Designing a minibinder against a bacterial divergent 4Fe-4S mono-cluster protein

The surface this binder covers is made mostly of loops, with a short helix and parts of the strands alongside. It combines a patch of hydrophobic and aromatic side chains with exposed backbone and several arginines. It belongs to a bacterial protein containing a divergent 4Fe-4S mono-cluster domain, and the binder is a helical minibinder of 81 residues. Nothing here has been tested at the bench: the structures and all effects on binding are a model's predictions.

Target sequence: MPTRLQSYEAPGITVTFDPTVCTHSAVCLRGLPAVFDVRRKRWIHAEAASADEVAAQVARCPSGALQVVREPQAD

Starting binder: SNREDELIRFIRENASERDRRRLEKALANPKYRREFRRFVENNFDEIADHLGPGASLKDIMEPLMSLGLMLLAYIAEKENQ

A model of the two together, with the target as the first chain:
Amino acid sequence: MPTRLQSYEAPGITVTFDPTVCTHSAVCLRGLPAVFDVRRKRWIHAEAASADEVAAQVARCPSGALQVVREPQAD
Amino acid sequence: SNREDELIRFIRENASERDRRRLEKALANPKYRREFRRFVENNFDEIADHLGPGASLKDIMEPLMSLGLMLLAYIAEKENQ
């Protein structure tokens, strides 16, 4: 089954977005505009802030449409 | 543009009353209409490429609408200041 889930990778973190879950609050657009900006191509630039900052902002998503996967990159 | 007009129609047919009102308010403002057009131009091909060849227009419009409604919510909150 093809997935609508969007995936944006950066060193140490991947951000996923499920457009079917989103309630369109725009919390992410206001909270971390360097990372989340729907007016540009590839609207999530997970590399534009630290992994900790990105994860913290994603945790504020009220619907859970944004999620993060933190990957240890040491080995 | 045809892509912008198709998304507007898709939102009018499928979105909530709240989101349809946000759309109409934004389209009435020339600055926000240009932002909405730019959003569509920047994101249509990205979504189509993600879904792959064989994705229908409806398949593209659903995720495109989700991002567009986020833009409209952002605009609506700026207008409520």

The binder meets the target with its third and fourth helices. Helix 3 runs along the target loop from V38 to R42 and reaches L5 and Q6. Helix 4 lies across the target's F17, P19, C22, H24, V38 and W43, with R4 near one end and L29 and R30 near the other. Each step makes one or more swaps in the baseline, the best design so far, and is compared with it.

Step 1. L71->I ranks far worse than the baseline. The leucine, in helix 4, rests against the target's V38 and R39, and with isoleucine the model cannot place the binder with confidence. The two side chains are equally large, but isoleucine branches right beside the backbone, which changes its outline and suits a helix less well. Shape probably matters here as well as hydrophobicity. L71 stays.

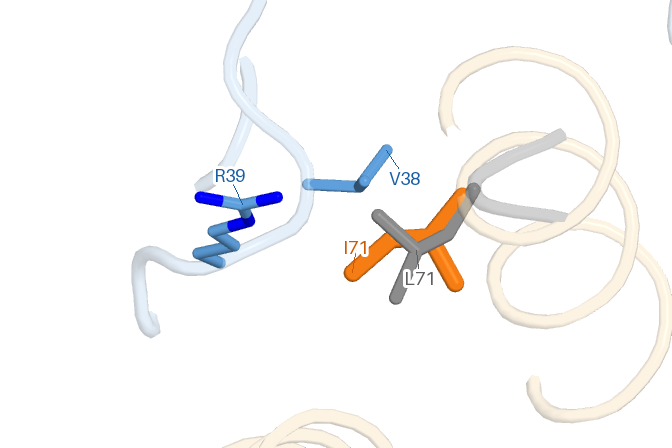
L71->I beside the target's V38 and R39, with the old side chain in gray, the new one in orange and target residues in blue. Throughout, dashed lines are the polar contacts of just the one model drawn; the text counts only contacts that most of the models share.

Step 2. L67->V underperforms in silico. One turn earlier on the same helix, L67 sits among the target's F17, V38 and W43, a natural home for a greasy side chain. The valine version yields no reliable model of the complex, so its contacts cannot be read. A likely explanation is that valine, a carbon shorter, cannot reach far enough into the patch, and the leucine is kept.

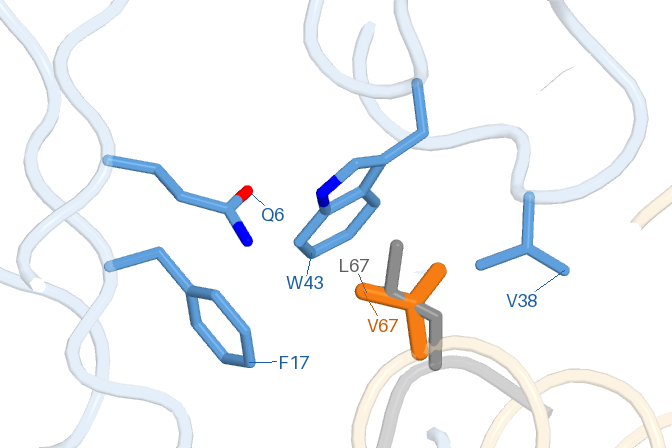
L67->V with the target's Q6, F17, V38 and W43.

Step 3. L71->F ranks worse, though the drop is smaller than with isoleucine. Once again, leucine's contacts with the target's V38 and R39 give way to a complex whose arrangement is uncertain. With both a rebranched side chain and a larger, flat one losing ground, the space seems to fit leucine quite specifically. The baseline is still the starting design.

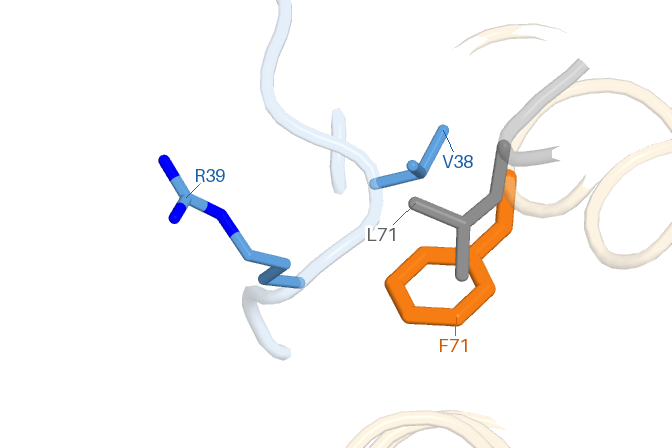
L71->F next to the target's V38 and R39.

Step 4. F39->M outperforms the baseline in silico. This helix 3 position leans on the target's V38 both before and after the swap, so the contacts do not explain the gain. A flexible methionine may settle against the valine more easily than a rigid ring in this design, but that is conjecture. M39 is carried forward.

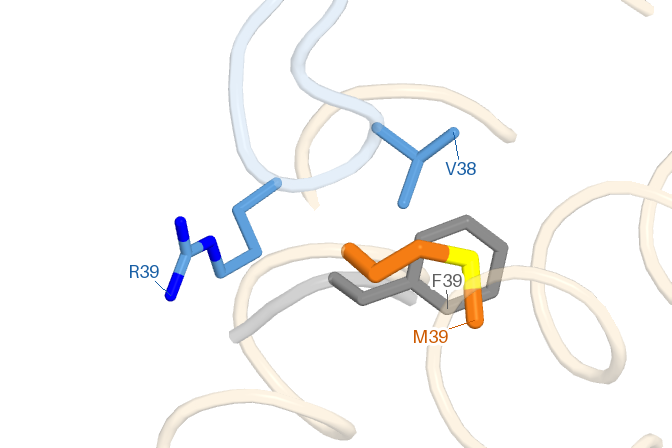
F39->M near the target's V38 and R39.

Step 5. H50->D ranks about level with the baseline. In this design the histidine, in helix 3, hydrogen-bonds to the backbone of the target's T3 and L5, whereas aspartate only grazes Q6. Losing those bonds has no clear cost, which suggests that they add little. Exposed polar groups can often bond to water about as well as to each other. H50 remains.

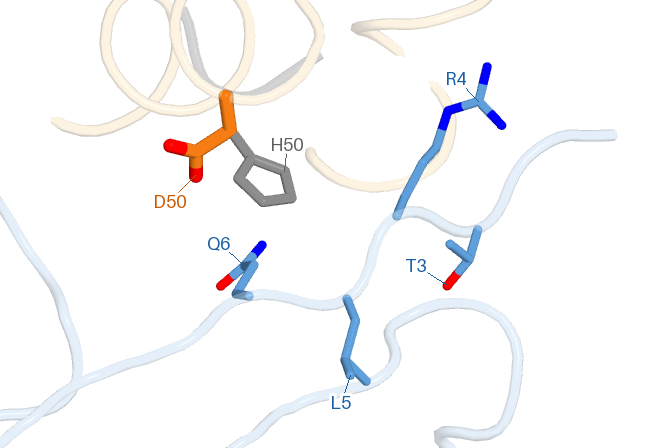
H50->D alongside the target's T3, R4, L5 and Q6.

Step 6. L67->G ranks worse. With no side chain, the position gives up the target's F17 and W43 and keeps only a faint touch on V38. The binder's M70 picks up a contact with V38, while its S66 loses a hydrogen bond to the backbone of the target's P19. Glycine also tends to loosen a helix. Read with step 2, this suggests that the patch needs a side chain with leucine's reach, and L67 stays.

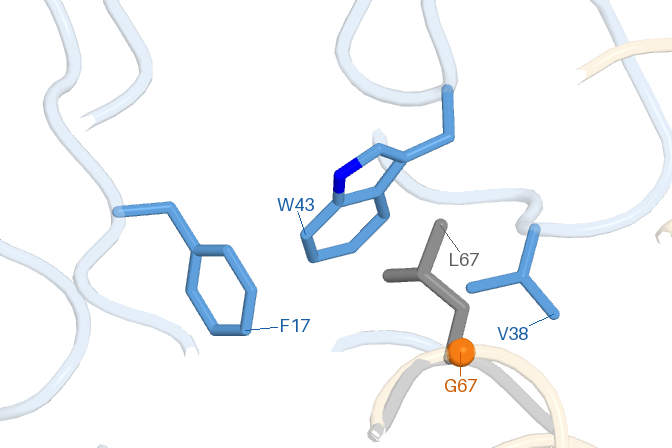
L67->G facing the target's F17, V38 and W43.

Step 7. N42->V leaves the ranking essentially unchanged. The asparagine, in helix 3, hydrogen-bonds to the backbone of the target's R39 and lies against R40 and K41. Valine cannot make that bond, but it touches all of these residues, whose long side chains have nonpolar stems. Either the new packing offsets the lost bond or neither matters much. The baseline keeps N42.

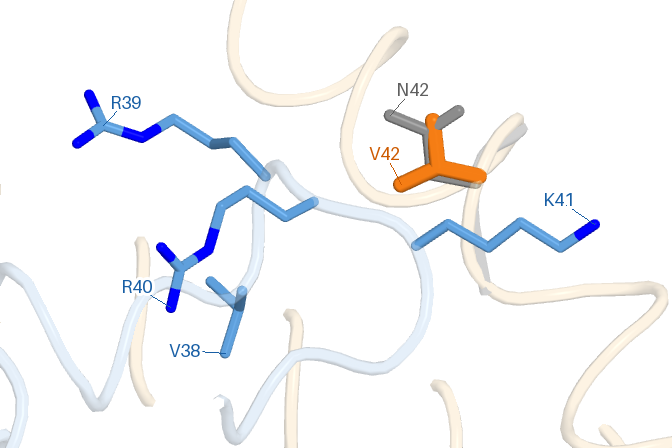
N42->V against the target loop of V38, R39, R40 and K41.

Step 8. S66->T ranks better. The serine, in helix 4, touches the target's P19 and hydrogen-bonds both to its backbone and to H24. Threonine keeps the P19 contact and backbone bond, drops the bond to H24 and reaches C22. It is serine with an extra methyl group, so it plausibly fills a small gap while still offering a hydroxyl to the backbone. T66 joins the baseline.

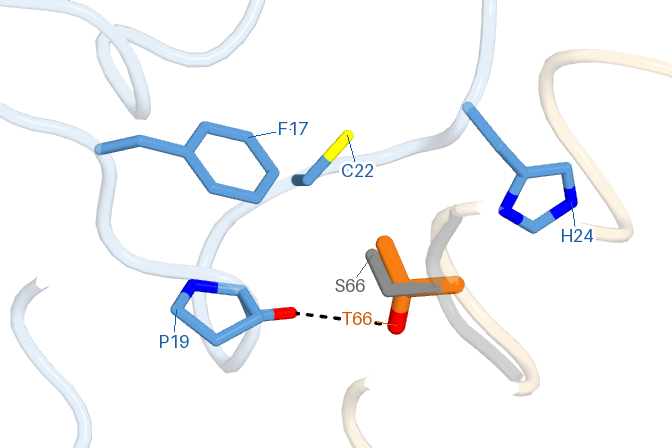
S66->T among the target's F17, P19, C22 and H24.

Step 9. M70->S underperforms the baseline in silico. Methionine extends from helix 4 to the target's F17, C22, H24 and W43, while serine reaches only H24. A long, pliable, sulfur-containing side chain is well suited to nestling among aromatic rings, and a short polar one probably leaves that space unfilled. M70 is retained.

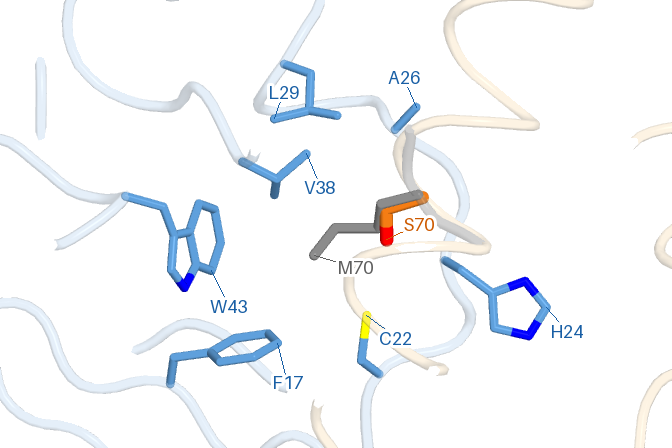
M70->S with nearby target residues, including F17, C22, H24 and W43.

Step 10. A26->V/R38->L/P63->D outperforms the baseline in silico. Binder position 26, in helix 2, has no lasting contact with the target as either residue. In helix 3, the binder's R38 lay against the target's R39, and leucine only brushes it, removing a positive charge from beside another. In helix 4, D63 keeps proline's contact with the target's P19 and adds a salt bridge to R4. The binder's E62 now pairs with R4 too, T66 gains the target's F17, and H50 loses a contact with T3.

A better charge match to the target's arginines is a reasonable reading, but the swaps arrive together and none can take the credit alone. All three are carried forward.

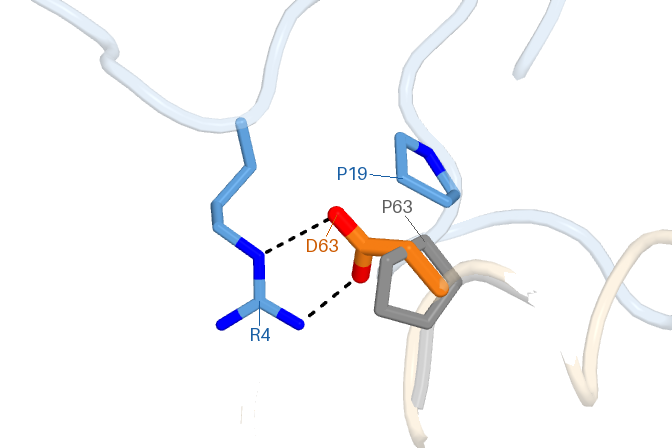
P63->D with the target's R4 and P19.

Step 11. T66->W ranks far worse. Tryptophan holds on to the target's P19, backbone hydrogen bond included, but loses threonine's contacts with F17 and C22. Farther along the helix, the binder's Y74 newly touches the target's A26. A niche that takes serine and prefers threonine is probably too tight for a double ring, which may nudge the helix out of place. T66 stays.

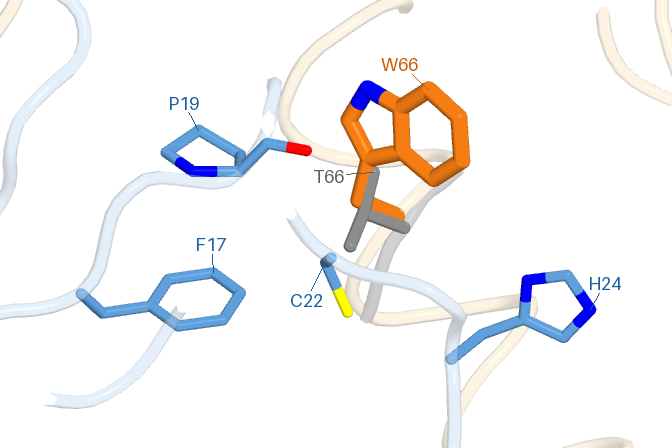
T66->W beside the target's F17, P19, C22 and H24.

Step 12. M39->Q makes no real difference to the ranking. Glutamine lies against the target's V38 just as methionine does. Elsewhere, the binder's D63 settles against the target's R4, and its K78 comes near the similarly positive R39. Since a polar side chain of similar length serves as well, the position does not appear to need strong hydrophobicity. M39 remains.

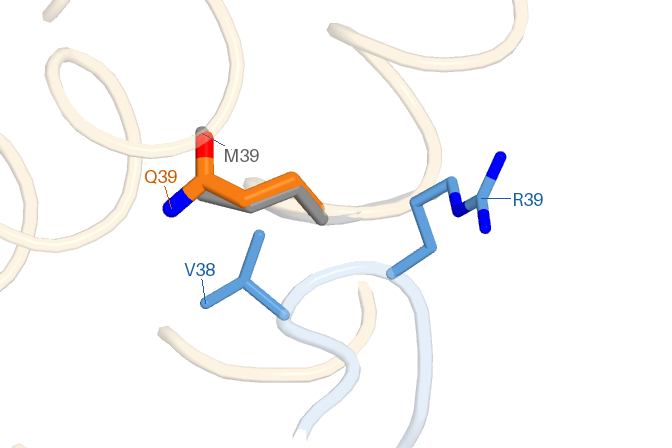
M39->Q near the target's V38 and R39.

Step 13. M39->F ranks about the same as the baseline. The contact with the target's V38 persists, and the binder's K78 again approaches the target's R39. This swap reverses step 4, yet the advantage methionine showed there does not reappear. It may have depended on the rest of that earlier design, so the position is best read as tolerant. The baseline keeps M39.

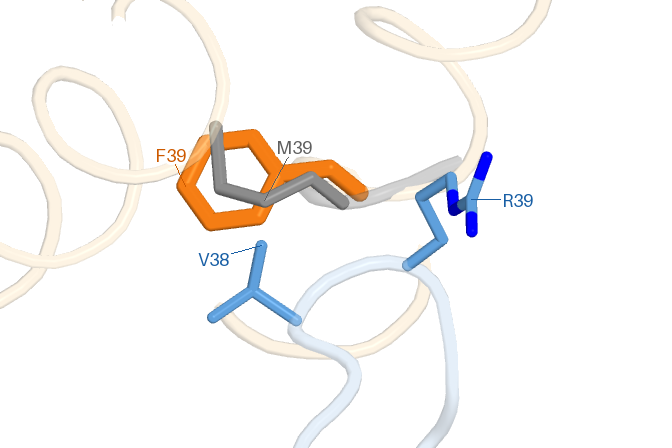
M39->F by the target's V38 and R39.

Step 14. E35->Q/L38->H/Y74->W performs on a par with the baseline in silico. In helix 3, Q35 still lies against the target's R39, with a hydrogen bond replacing the salt bridge, and H38 skims that arginine as lightly as leucine did. In helix 4, W74 keeps the target's L29 but exchanges R30 for R39. The binder's D63 also gains packing against the target's R4, while L67 loses F17. These swaps could each be neutral or could cancel out, and none is adopted.

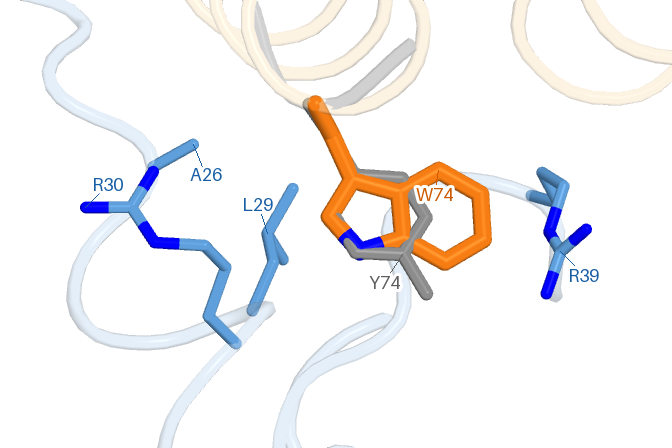
Y74->W with the target's A26, L29, R30 and R39.

Step 15. L69->Q ranks worse. The leucine, in helix 4, lies against the target's H24. Glutamine keeps that contact and even adds a hydrogen bond, while the binder's K78 moves near the target's R39. The histidine ring may be better served by a nonpolar cover than by a polar partner that has to shed water to reach it. An extra hydrogen bond is no guarantee of a better design, and L69 stays.

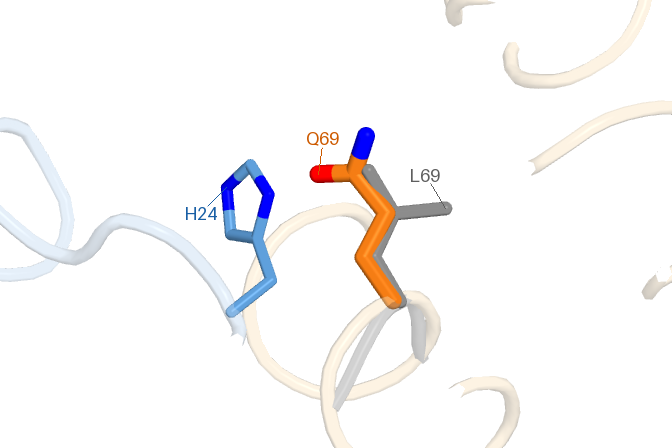
L69->Q against the target's H24.

Step 16. L51->R ranks far worse. The leucine, in helix 3, rests against the target's R4. Arginine touches it too, but brings a positive charge up to the very residue that the binder's E62 and D63 pair with. Repulsion is the likely cause, perhaps along with competition for those acidic side chains. L51 is kept.

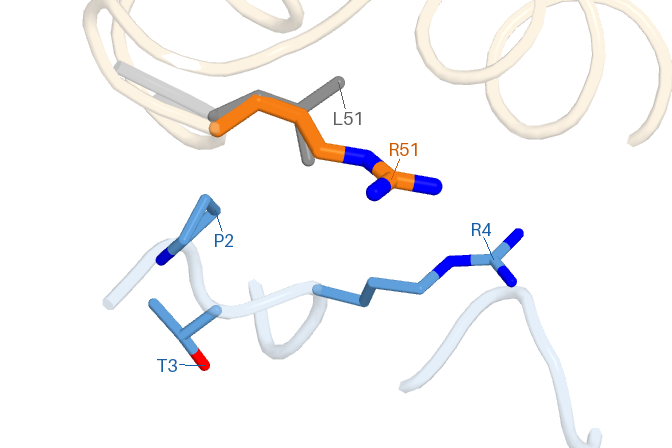
L51->R beside the target's P2, T3 and R4.

Step 17. D19->A outperforms the baseline in silico. This binder position, in helix 2, makes no persistent contact with the target before or after. Elsewhere, D63 gains packing against the target's R4, K78 nears R39 and L67 loses F17, but the same shifts have appeared in steps with no gain, so they do not explain it. Alanine favors helices more than aspartate does and may steady the binder's own fold. A19 enters the baseline.

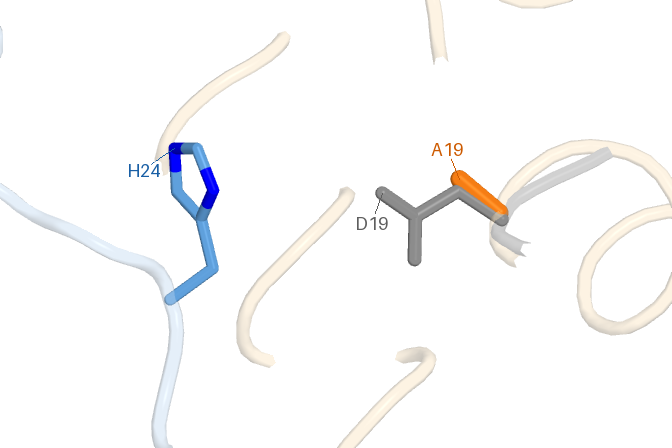
D19->A with the target's H24.

Step 18. D63->T underperforms in silico. Threonine still touches the target's P19 but loses both the packing and the salt bridge with R4, and the binder's L67 regaining F17 does not make up for it. This single swap supports the idea that a negative charge here is useful, although it cannot say how much of the gain in step 10 came from aspartate. D63 stays.

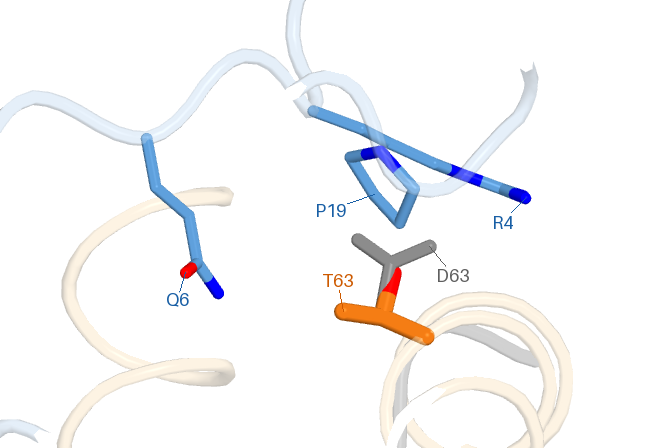
D63->T with the target's R4, Q6 and P19.

The best design overall is the one from step 17, carrying D19->A/A26->V/R38->L/F39->M/P63->D/S66->T. It ranks far better than the starting binder, and its interface is predicted with confidence.

Final binder: SNREDELIRFIRENASERARRRLEKVLANPKYRREFRLMVENNFDEIADHLGPGASLKDIMEDLMTLGLMLLAYIAEKENQ

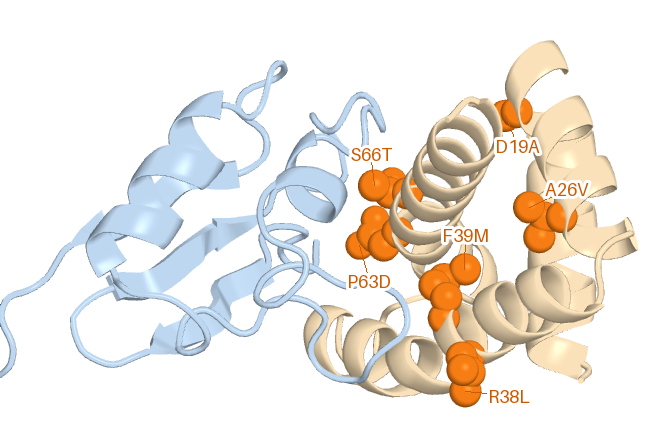
The final complex, with the target in pale blue, the binder in pale orange and the side chains that differ from the start as orange spheres.

For this target, the predictions favor a binder whose helix 4 fits the hydrophobic patch closely. That means leucine at 67 against the target's V38 and W43, leucine at 71 against V38 and R39, a long methionine at 70 among F17, C22, H24 and W43, and a nonpolar leucine at 69 over H24. At binder position 66 they favor threonine, small enough to fit and able to bond to the backbone of the target's P19. Around the target's R4 they favor an acidic residue at 63, accompanied in the final design by E62 and an uncharged L51.

Binder positions 39, 42 and 50 in helix 3 look more forgiving, and alanine is preferred to aspartate at 19, outside the interface. The predictions argue against shrinking 67 or 70, reshaping 71 and making 69 polar. The steepest predicted losses come from isoleucine at 71, a bulky ring at 66 and a positive charge at 51, next to the target's R4.